# Tuning a minibinder against RuvC

Target, the bacterial crossover junction endodeoxyribonuclease RuvC: MLKQTERILAIDPGAREMGVVVLEDTDLIYHGVKNLKTFRPEAELKKAVTQILSKLIVEYDVKTMVVENGWFSQESSPLFRTCFDTVQEVGRKRRRRLAIYAPKTIRKFICGDGKATKKRTARILATQYPELEIYLEQNYRWKEKYWLNVFDALAAGLTHVRQQENHLR

Starting binder, 67 residues: MILEAAKLAYKLFVEENPDSPPEGIDVRPPDNGIATITFYLPDSVYRYTVTVDGDKITKVKKEVEKQ

A model of the two together, with the target as the first chain:
Amino acid sequence: MLKQTERILAIDPGAREMGVVVLEDTDLIYHGVKNLKTFRPEAELKKAVTQILSKLIVEYDVKTMVVENGWFSQESSPLFRTCFDTVQEVGRKRRRRLAIYAPKTIRKFICGDGKATKKRTARILATQYPELEIYLEQNYRWKEKYWLNVFDALAAGLTHVRQQENHLR
Amino acid sequence: MILEAAKLAYKLFVEENPDSPPEGIDVRPPDNGIATITFYLPDSVYRYTVTVDGDKITKVKKEVEKQ
Repeated sequence: MLKQTERILAIDPGAREMGVVVLEDTDLIYHGVKNLKTFRPEAELKKAVTQILSKLIVEYDVKTMVVENGWFSQESSPLFRTCFDTVQEVGRKRRRRLAIYAPKTIRKFICGDGKATKKRTARILATQYPELEIYLEQNYRWKEKYWLNVFDALAAGLTHVRQQENHLR
Repeated sequence: MILEAAKLAYKLFVEENPDSPPEGIDVRPPDNGIATITFYLPDSVYRYTVTVDGDKITKVKKEVEKQ
């Protein structure tokens, strides 16, 4: 019996929103989408992201951080890169393991197609995790709004969990 | 059961804030029978603590924090 259940913090970084989940194996024990729009300039964004992630790491005794690598995407911006770099810095400072996965790898694992859209990823994961339907709920009084970053964070986390299972076989 | 707790919290939030989509959402599924669903607005945070016993919701507590 060598399997050790550890908690992972999976992050989908962004300039305006950040998806976060905490997984214990494949069980979601925390999930959310954080609004980052008001944290400007970049120093304020770094401070906010550091505070959000550090709190979750302590609260859940997270051992591993998992993040999608969007550094080289065409949509990467200085603010996106600040968020992504901050995830890595938090992991380094708190001496947590950091696993980084390419977007194509995650999408191929979750959707079977490395070019799958965010919306397709969300649909697949919402079928597997009905508790995430809150992030897809629509109110006719609001402009169309989705909180899709949580699904990309979960996708990264699940990719990591399955890769660890394969190594143990 | 977390699905039902989250649906109830969302319904209650929307009834009180029909024109204000949350800027952020987080969920702590039941731990010792208590789930927490949080909705973030620019000036306030709505936190719903939902008590569950088996398949039944037995209590809902709302807390509103001004920012």

The site includes a target strand around Tyr30 to Asn35, a helix around Glu131 to Tyr135, and a loop carrying Trp142 and Trp147. The binder pairs its first strand with the target's, while its first helix and the following loop cover the rest.

Every structure and binding outcome here is computed, not measured.

Each step alters the reference, the best design so far. Changed residues belong to the binder, and the partners they contact belong to RuvC.

## Step 1: p.Asp19Gly + p.Asp26Asn

Asp19 forms a salt bridge with Arg141. Asp26 forms one with Lys34 and hydrogen-bonds to Tyr30. What happens without these charges?

Result: The pair is predicted to strongly destabilize the complex. No reliable pose emerges, so lost charge pairing is only a possible cause.

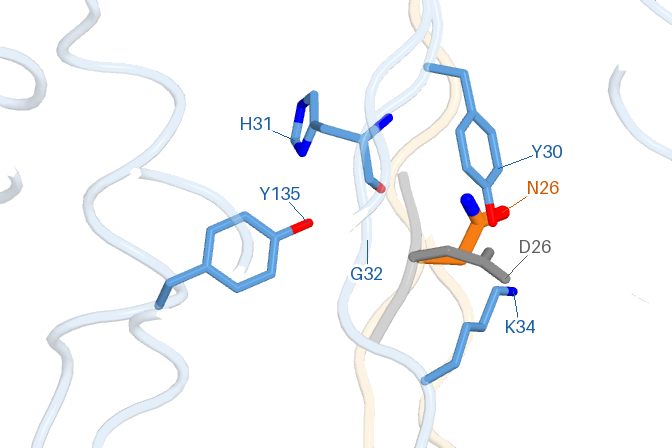
Binder p.Asp26Asn, overlaid on the earlier pose near Tyr30 and Lys34, with the old side chain gray, the new orange and target residues blue. The close-ups each come from a single predicted structure, whose polar contacts are dashed; some don't hold up in repeat predictions, and the text doesn't count them.

## Step 2: p.Pro18Gly + p.Glu23Tyr

Pro18's backbone hydrogen-bonds to Trp142, and Glu23 hydrogen-bonds to Asn35. How do glycine and tyrosine fare?

Result: Strong destabilization is predicted, and the binder's placement is uncertain. Glycine may loosen the loop, or tyrosine may suit Asn35 poorly.

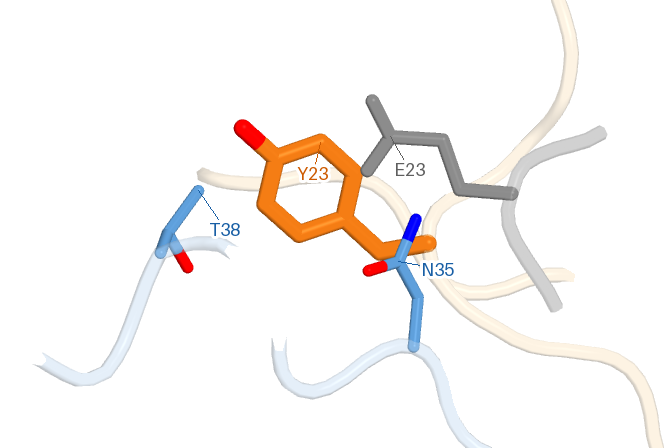
Binder p.Glu23Tyr near target Asn35 and Thr38.

## Step 3: p.Val27Phe + p.Arg28Gln

Val27 pairs its backbone with His31 and rests against it. Arg28 lies on Tyr30 and forms a salt bridge with Glu59. What do added bulk and a neutral amide do?

Result: They are predicted to destabilize the complex greatly, leaving no trustworthy pose. Crowding and charge loss are both plausible.

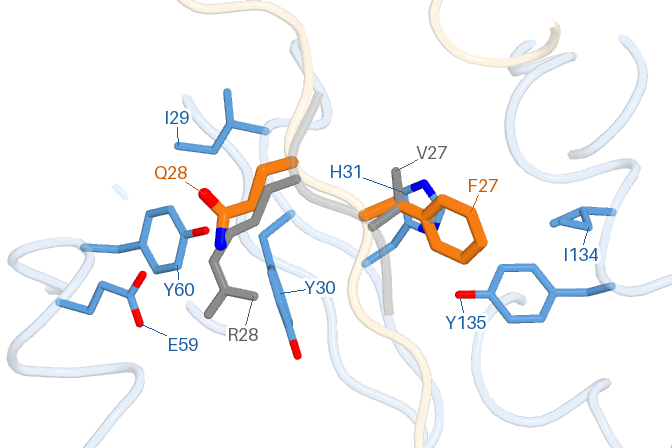
Binder p.Val27Phe + p.Arg28Gln near target Tyr30, His31 and Glu59.

## Step 4: p.Phe13Gln + p.Pro22Val

Phe13 has no consistent partner. Pro22 touches Trp142 and Trp147, with a backbone hydrogen bond to the latter. What follows from replacing both?

Result: The complex is predicted to be destabilized. Gln13 also lacks a partner, Val22 keeps only Trp142, and binder Phe39 leaves Ile134. Reduced nonpolar contact may contribute.

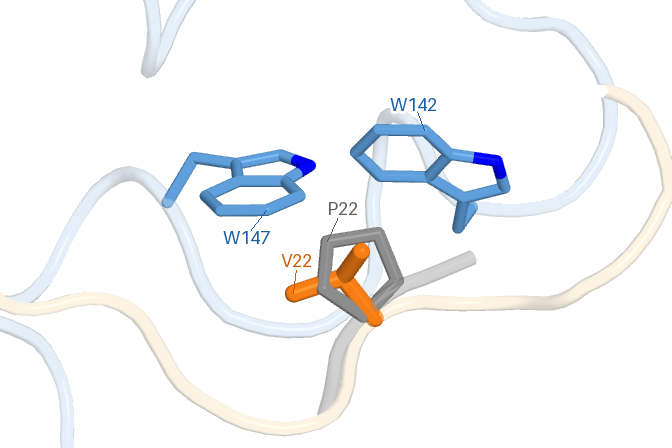
Binder p.Pro22Val near target Trp142 and Trp147.

## Step 5: p.Pro21Glu + p.Asp26Ile

Pro21 sits against Trp142, while Asp26 engages Tyr30 and Lys34. What if their polarities are exchanged?

Result: This is predicted to destabilize the complex. The binder docks differently, with Glu21 on Ala102 and Ile26 on Arg97 and Ala99, suggesting that the original site suits it less well.

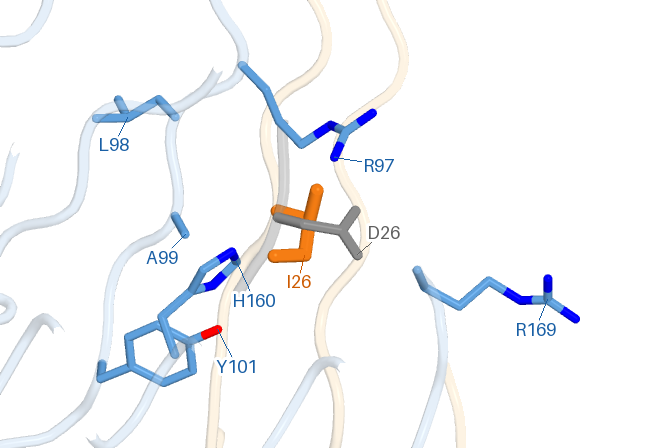
Binder p.Asp26Ile near target Arg97 and Ala99, with the old binder overlaid on the new pose.

## Step 6: p.Leu3Gln + p.Tyr10Phe

Leu3 contacts Pro130 and Glu131. Tyr10 lies against Ile134, Glu137 and Trp142. What comes of adding an amide and removing a hydroxyl?

Result: The pair is predicted to stabilize the complex and becomes the reference. Both positions keep their partners, and Gln3 adds a hydrogen bond to Glu133. A polar side chain probably suits this acidic patch, though neither change is tested alone.

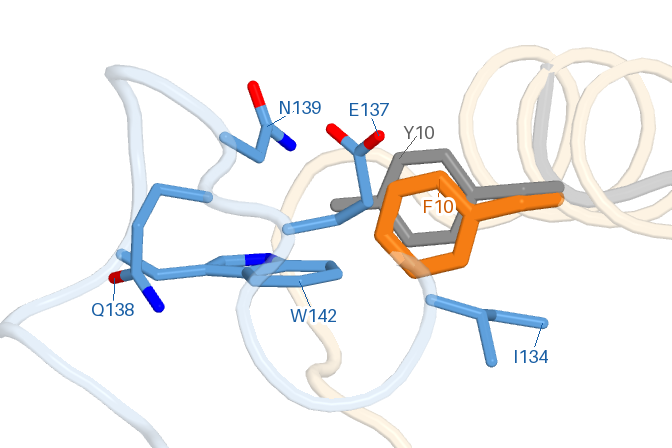
Binder p.Tyr10Phe near target Ile134, Glu137 and Trp142.

## Step 7: p.Lys7Arg + p.Pro21Asp

Lys7 forms a salt bridge with Glu133, and Pro21 contacts Trp142 and Lys145. How do arginine and aspartate compare?

Result: A large destabilization is predicted. Arg7 pairs with both Glu133 and Glu137, but Asp21 only grazes Trp142, and the binder loop loses backbone hydrogen bonds to both tryptophans. That disturbance may outweigh the extra salt bridge.

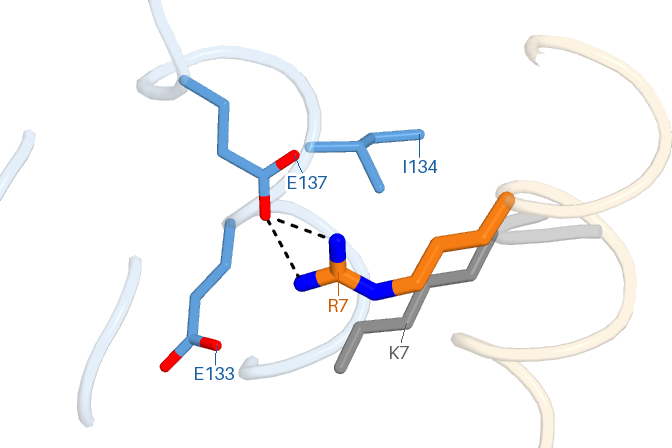
Binder p.Lys7Arg near target Glu133, Ile134 and Glu137.

## Step 8: p.Gly24Ala + p.Arg28Asn

Gly24 brushes Val33 and Trp147, while Arg28 engages Tyr30 and Glu59. What do a methyl group and a short amide bring?

Result: They are predicted to destabilize the complex severely. Ala24 meets Asn35, which binder Glu23 releases, and Asn28 hydrogen-bonds to Lys34. The strand seems to sit differently, without its Glu59 anchor.

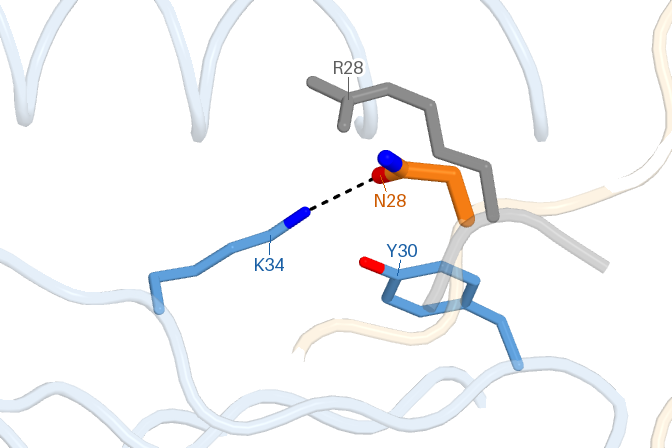
Binder p.Arg28Asn near target Tyr30 and Lys34, with the old binder overlaid on the new pose.

## Step 9: p.Phe10Trp + p.Ile25Asn

Phe10 touches Ile134, Glu137 and Trp142. Ile25 pairs its backbone with Val33 and nestles against Tyr135 and Trp147. What do a larger ring and a polar neighbor do?

Result: The prediction is a destabilized complex. Trp10 reaches Tyr135 and Trp147, while Asn25 keeps the strand pairing and hydrogen-bonds to Val33, Lys34 and Tyr135. These bonds may not repay the cost of burying an amide.

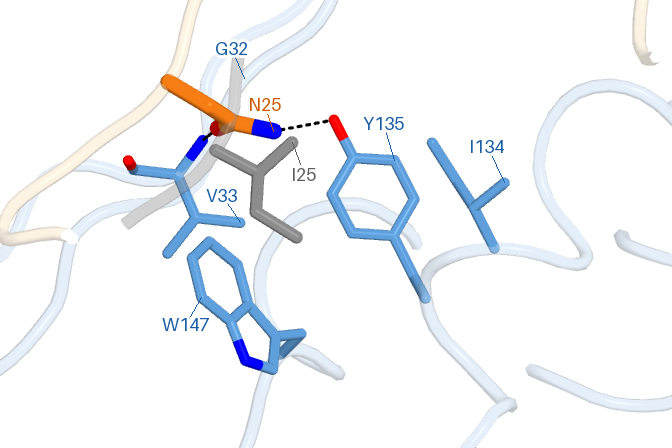
Binder p.Ile25Asn near target Val33, Tyr135 and Trp147.

## Step 10: p.Asp19Phe + p.Val27Ile

Asp19 pairs with Arg141, and Val27 with His31. What is the effect of making both more hydrophobic?

Result: It is predicted to destabilize the complex sharply. Phe19 rests on Arg141 without a salt bridge, while Ile27 keeps His31 and adds Ile134. These modest differences do not readily explain so large a drop.

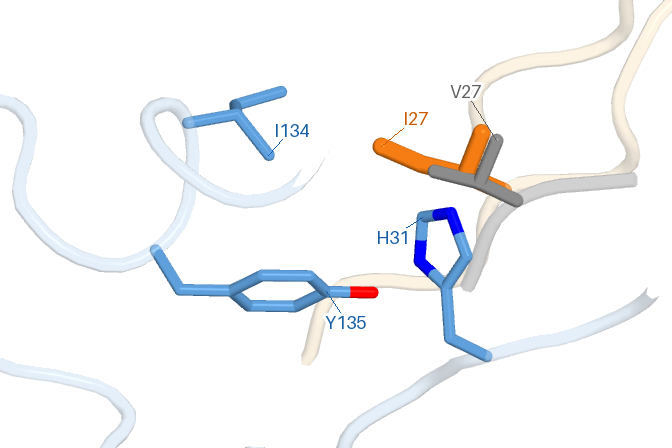
Binder p.Val27Ile near target His31 and Ile134.

## Step 11: p.Ile2Arg + p.Phe10Tyr

Ile2 leans on Glu131, and Phe10 on Ile134, Glu137 and Trp142. What happens with a positive charge and a restored hydroxyl?

Result: This design is predicted to stabilize the complex and is the new reference. Arg2 forms salt bridges with Asp27 and Glu131 and hydrogen-bonds to Leu28's backbone, a charge match that likely helps. Tyr10 contacts Ile134 and Asn139. The binder loop trades its Arg141 salt bridge and Trp142 hydrogen bond for backbone hydrogen bonds to Tyr140.

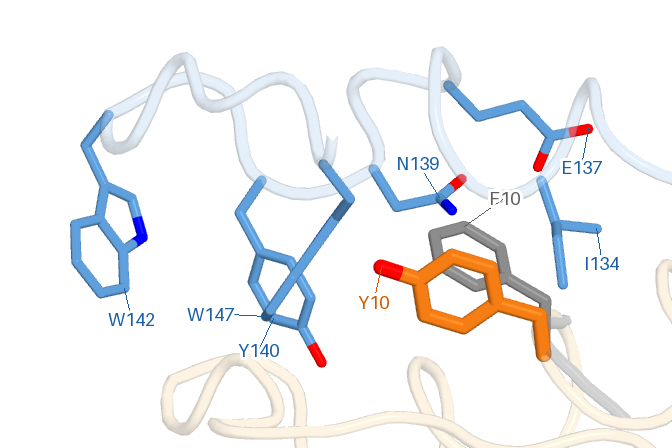
Binder p.Phe10Tyr near target Ile134, Asn139 and Tyr140.

## Step 12: p.Arg2Trp + p.Pro18Ile

Arg2 bridges Asp27 and Glu131, whereas Pro18 skims Tyr140 and Trp142. How do two hydrophobic replacements fare?

Result: The complex is predicted to be strongly destabilized. Trp2 lies on His31 and Glu131, Ile18's backbone bonds to Trp142, and the hydrogen bonds to Tyr140 disappear. The missing salt bridges are a likely cause.

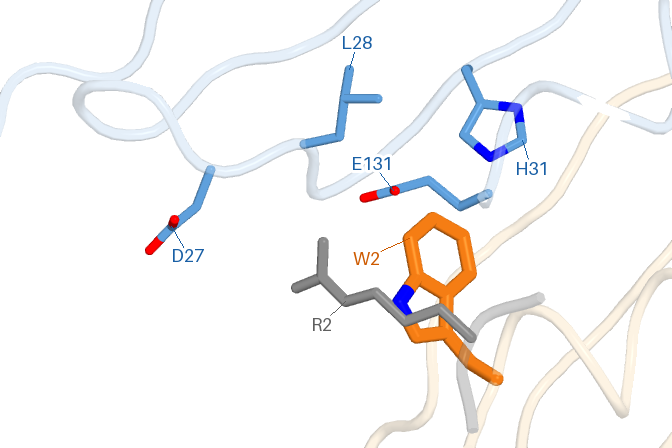
Binder p.Arg2Trp near target Asp27, His31 and Glu131.

## Step 13: p.Arg2Phe + p.Val27Thr

Arg2 engages Asp27, Leu28 and Glu131, and Val27 pairs with His31. What do phenylalanine and threonine make of these places?

Result: They are predicted to destabilize the complex heavily. The pose shifts, Phe2 finds no lasting partner, and Thr27 bonds to the backbones of Leu28 and Ile29. Either change could let the strand slip.

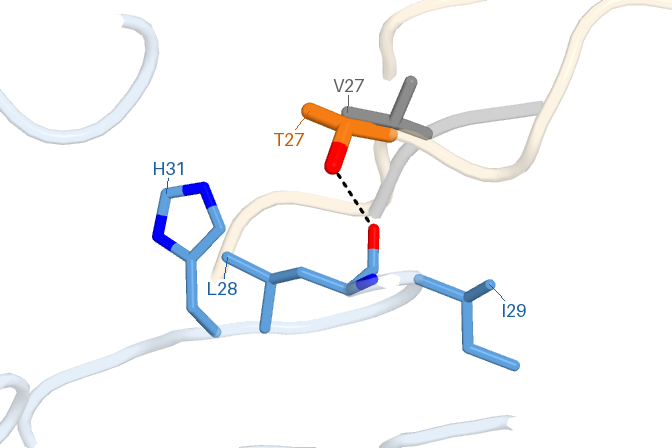
Binder p.Val27Thr near target Leu28, Ile29 and His31, with the old binder overlaid on the new pose.

## Step 14: p.Ile25Leu + p.Arg28Phe

Ile25 contacts Val33, Tyr135 and Trp147. Arg28 engages Tyr30 and Glu59 and also hydrogen-bonds to Tyr60. What do an isomer and an aromatic ring do?

Result: Substantial destabilization is predicted. Leu25 keeps the same partners, while Phe28 touches both tyrosines without polar bonds. Losing Glu59 is the more evident explanation, though leucine may contribute.

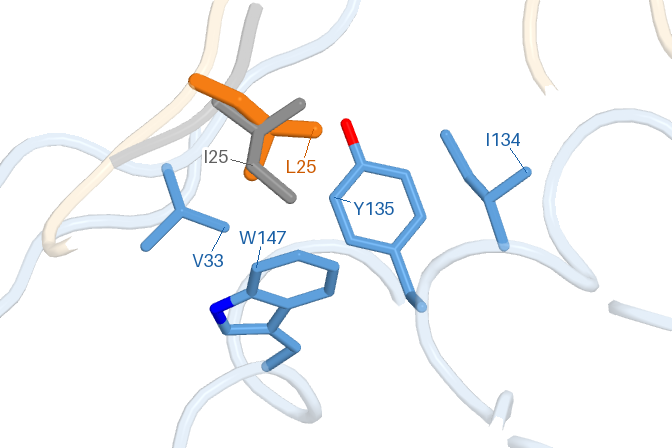
Binder p.Ile25Leu near target Val33, Tyr135 and Trp147.

## Step 15: p.Pro18Ala + p.Pro22Lys

Pro18 makes only glancing contact, while Pro22 rests on Tyr140 and Trp147. What if both prolines go?

Result: Predicted stability is essentially unchanged, and the reference stays. The backbones of Ala18 and Lys22 hydrogen-bond to Trp142 and Asn35, respectively. New binder contacts with Trp142 may offset those lost with Tyr140.

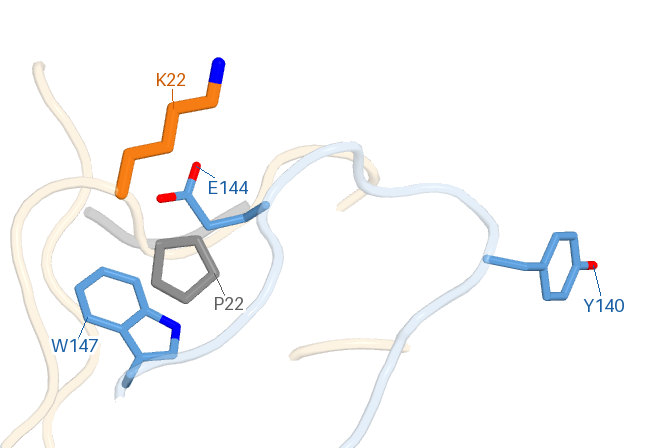
Binder p.Pro22Lys near target Tyr140, Glu144 and Trp147.

## Step 16: p.Phe13Met + p.Arg28Thr

Phe13 grazes Tyr140, and Arg28 reaches Tyr30, Glu59 and Tyr60. How do methionine and threonine compare?

Result: The pair is predicted to destabilize the complex. Met13 remains peripheral, and Thr28 keeps only the Tyr60 hydrogen bond. Losing Glu59 and Tyr30 probably matters.

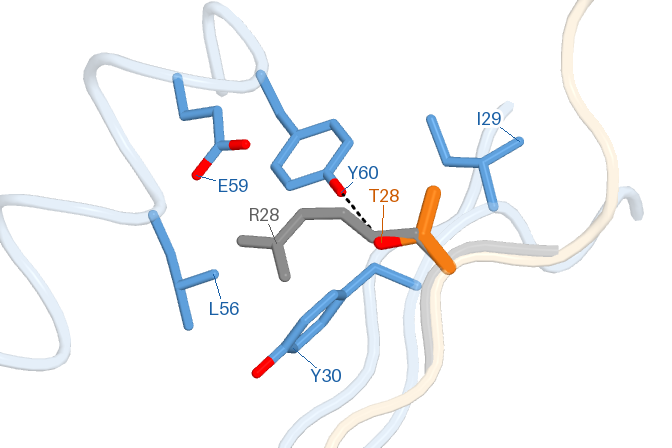
Binder p.Arg28Thr near target Tyr30, Glu59 and Tyr60.

## What RuvC wants from a binder

The best design comes from step 11: MRQEAAKLAYKLFVEENPDSPPEGIDVRPPDNGIATITFYLPDSVYRYTVTVDGDKITKVKKEVEKQ

With Tyr10 restored, it differs from the start only by p.Ile2Arg + p.Leu3Gln. Together these are predicted to stabilize the complex greatly, with a confidently modelled interface.

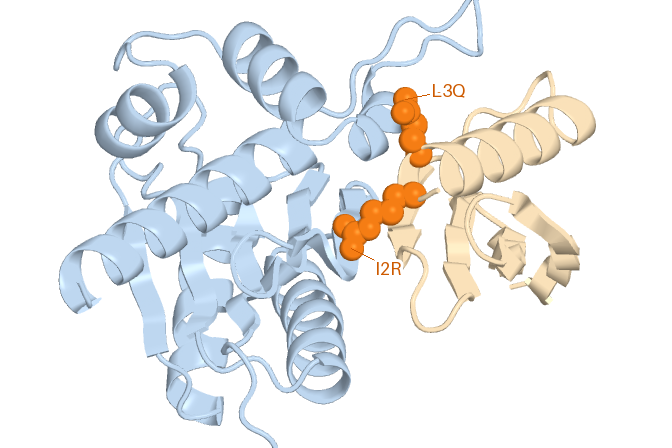
The final complex, with the target pale blue, the binder pale orange and side chains differing from the start as orange spheres.

The predictions favor binder Arg2 and Gln3 facing the acidic patch of target Asp27, Glu131 and Glu133, and binder Tyr10 or Phe10 on target Ile134. Along the paired strand, they favor nonpolar Ile25 against target Tyr135 and Trp147, compact Val27 at His31, acidic Asp26 by Lys34, and long, positive Arg28 reaching Glu59. The binder loop has some freedom, with the prolines at 18 and 22 replaceable in one combination.

Designs fare worse in the predictions with aromatics at binder position 2, acids at 21, or any tested replacement from 23 through 28. Because changes come in pairs, these individual preferences remain inferences.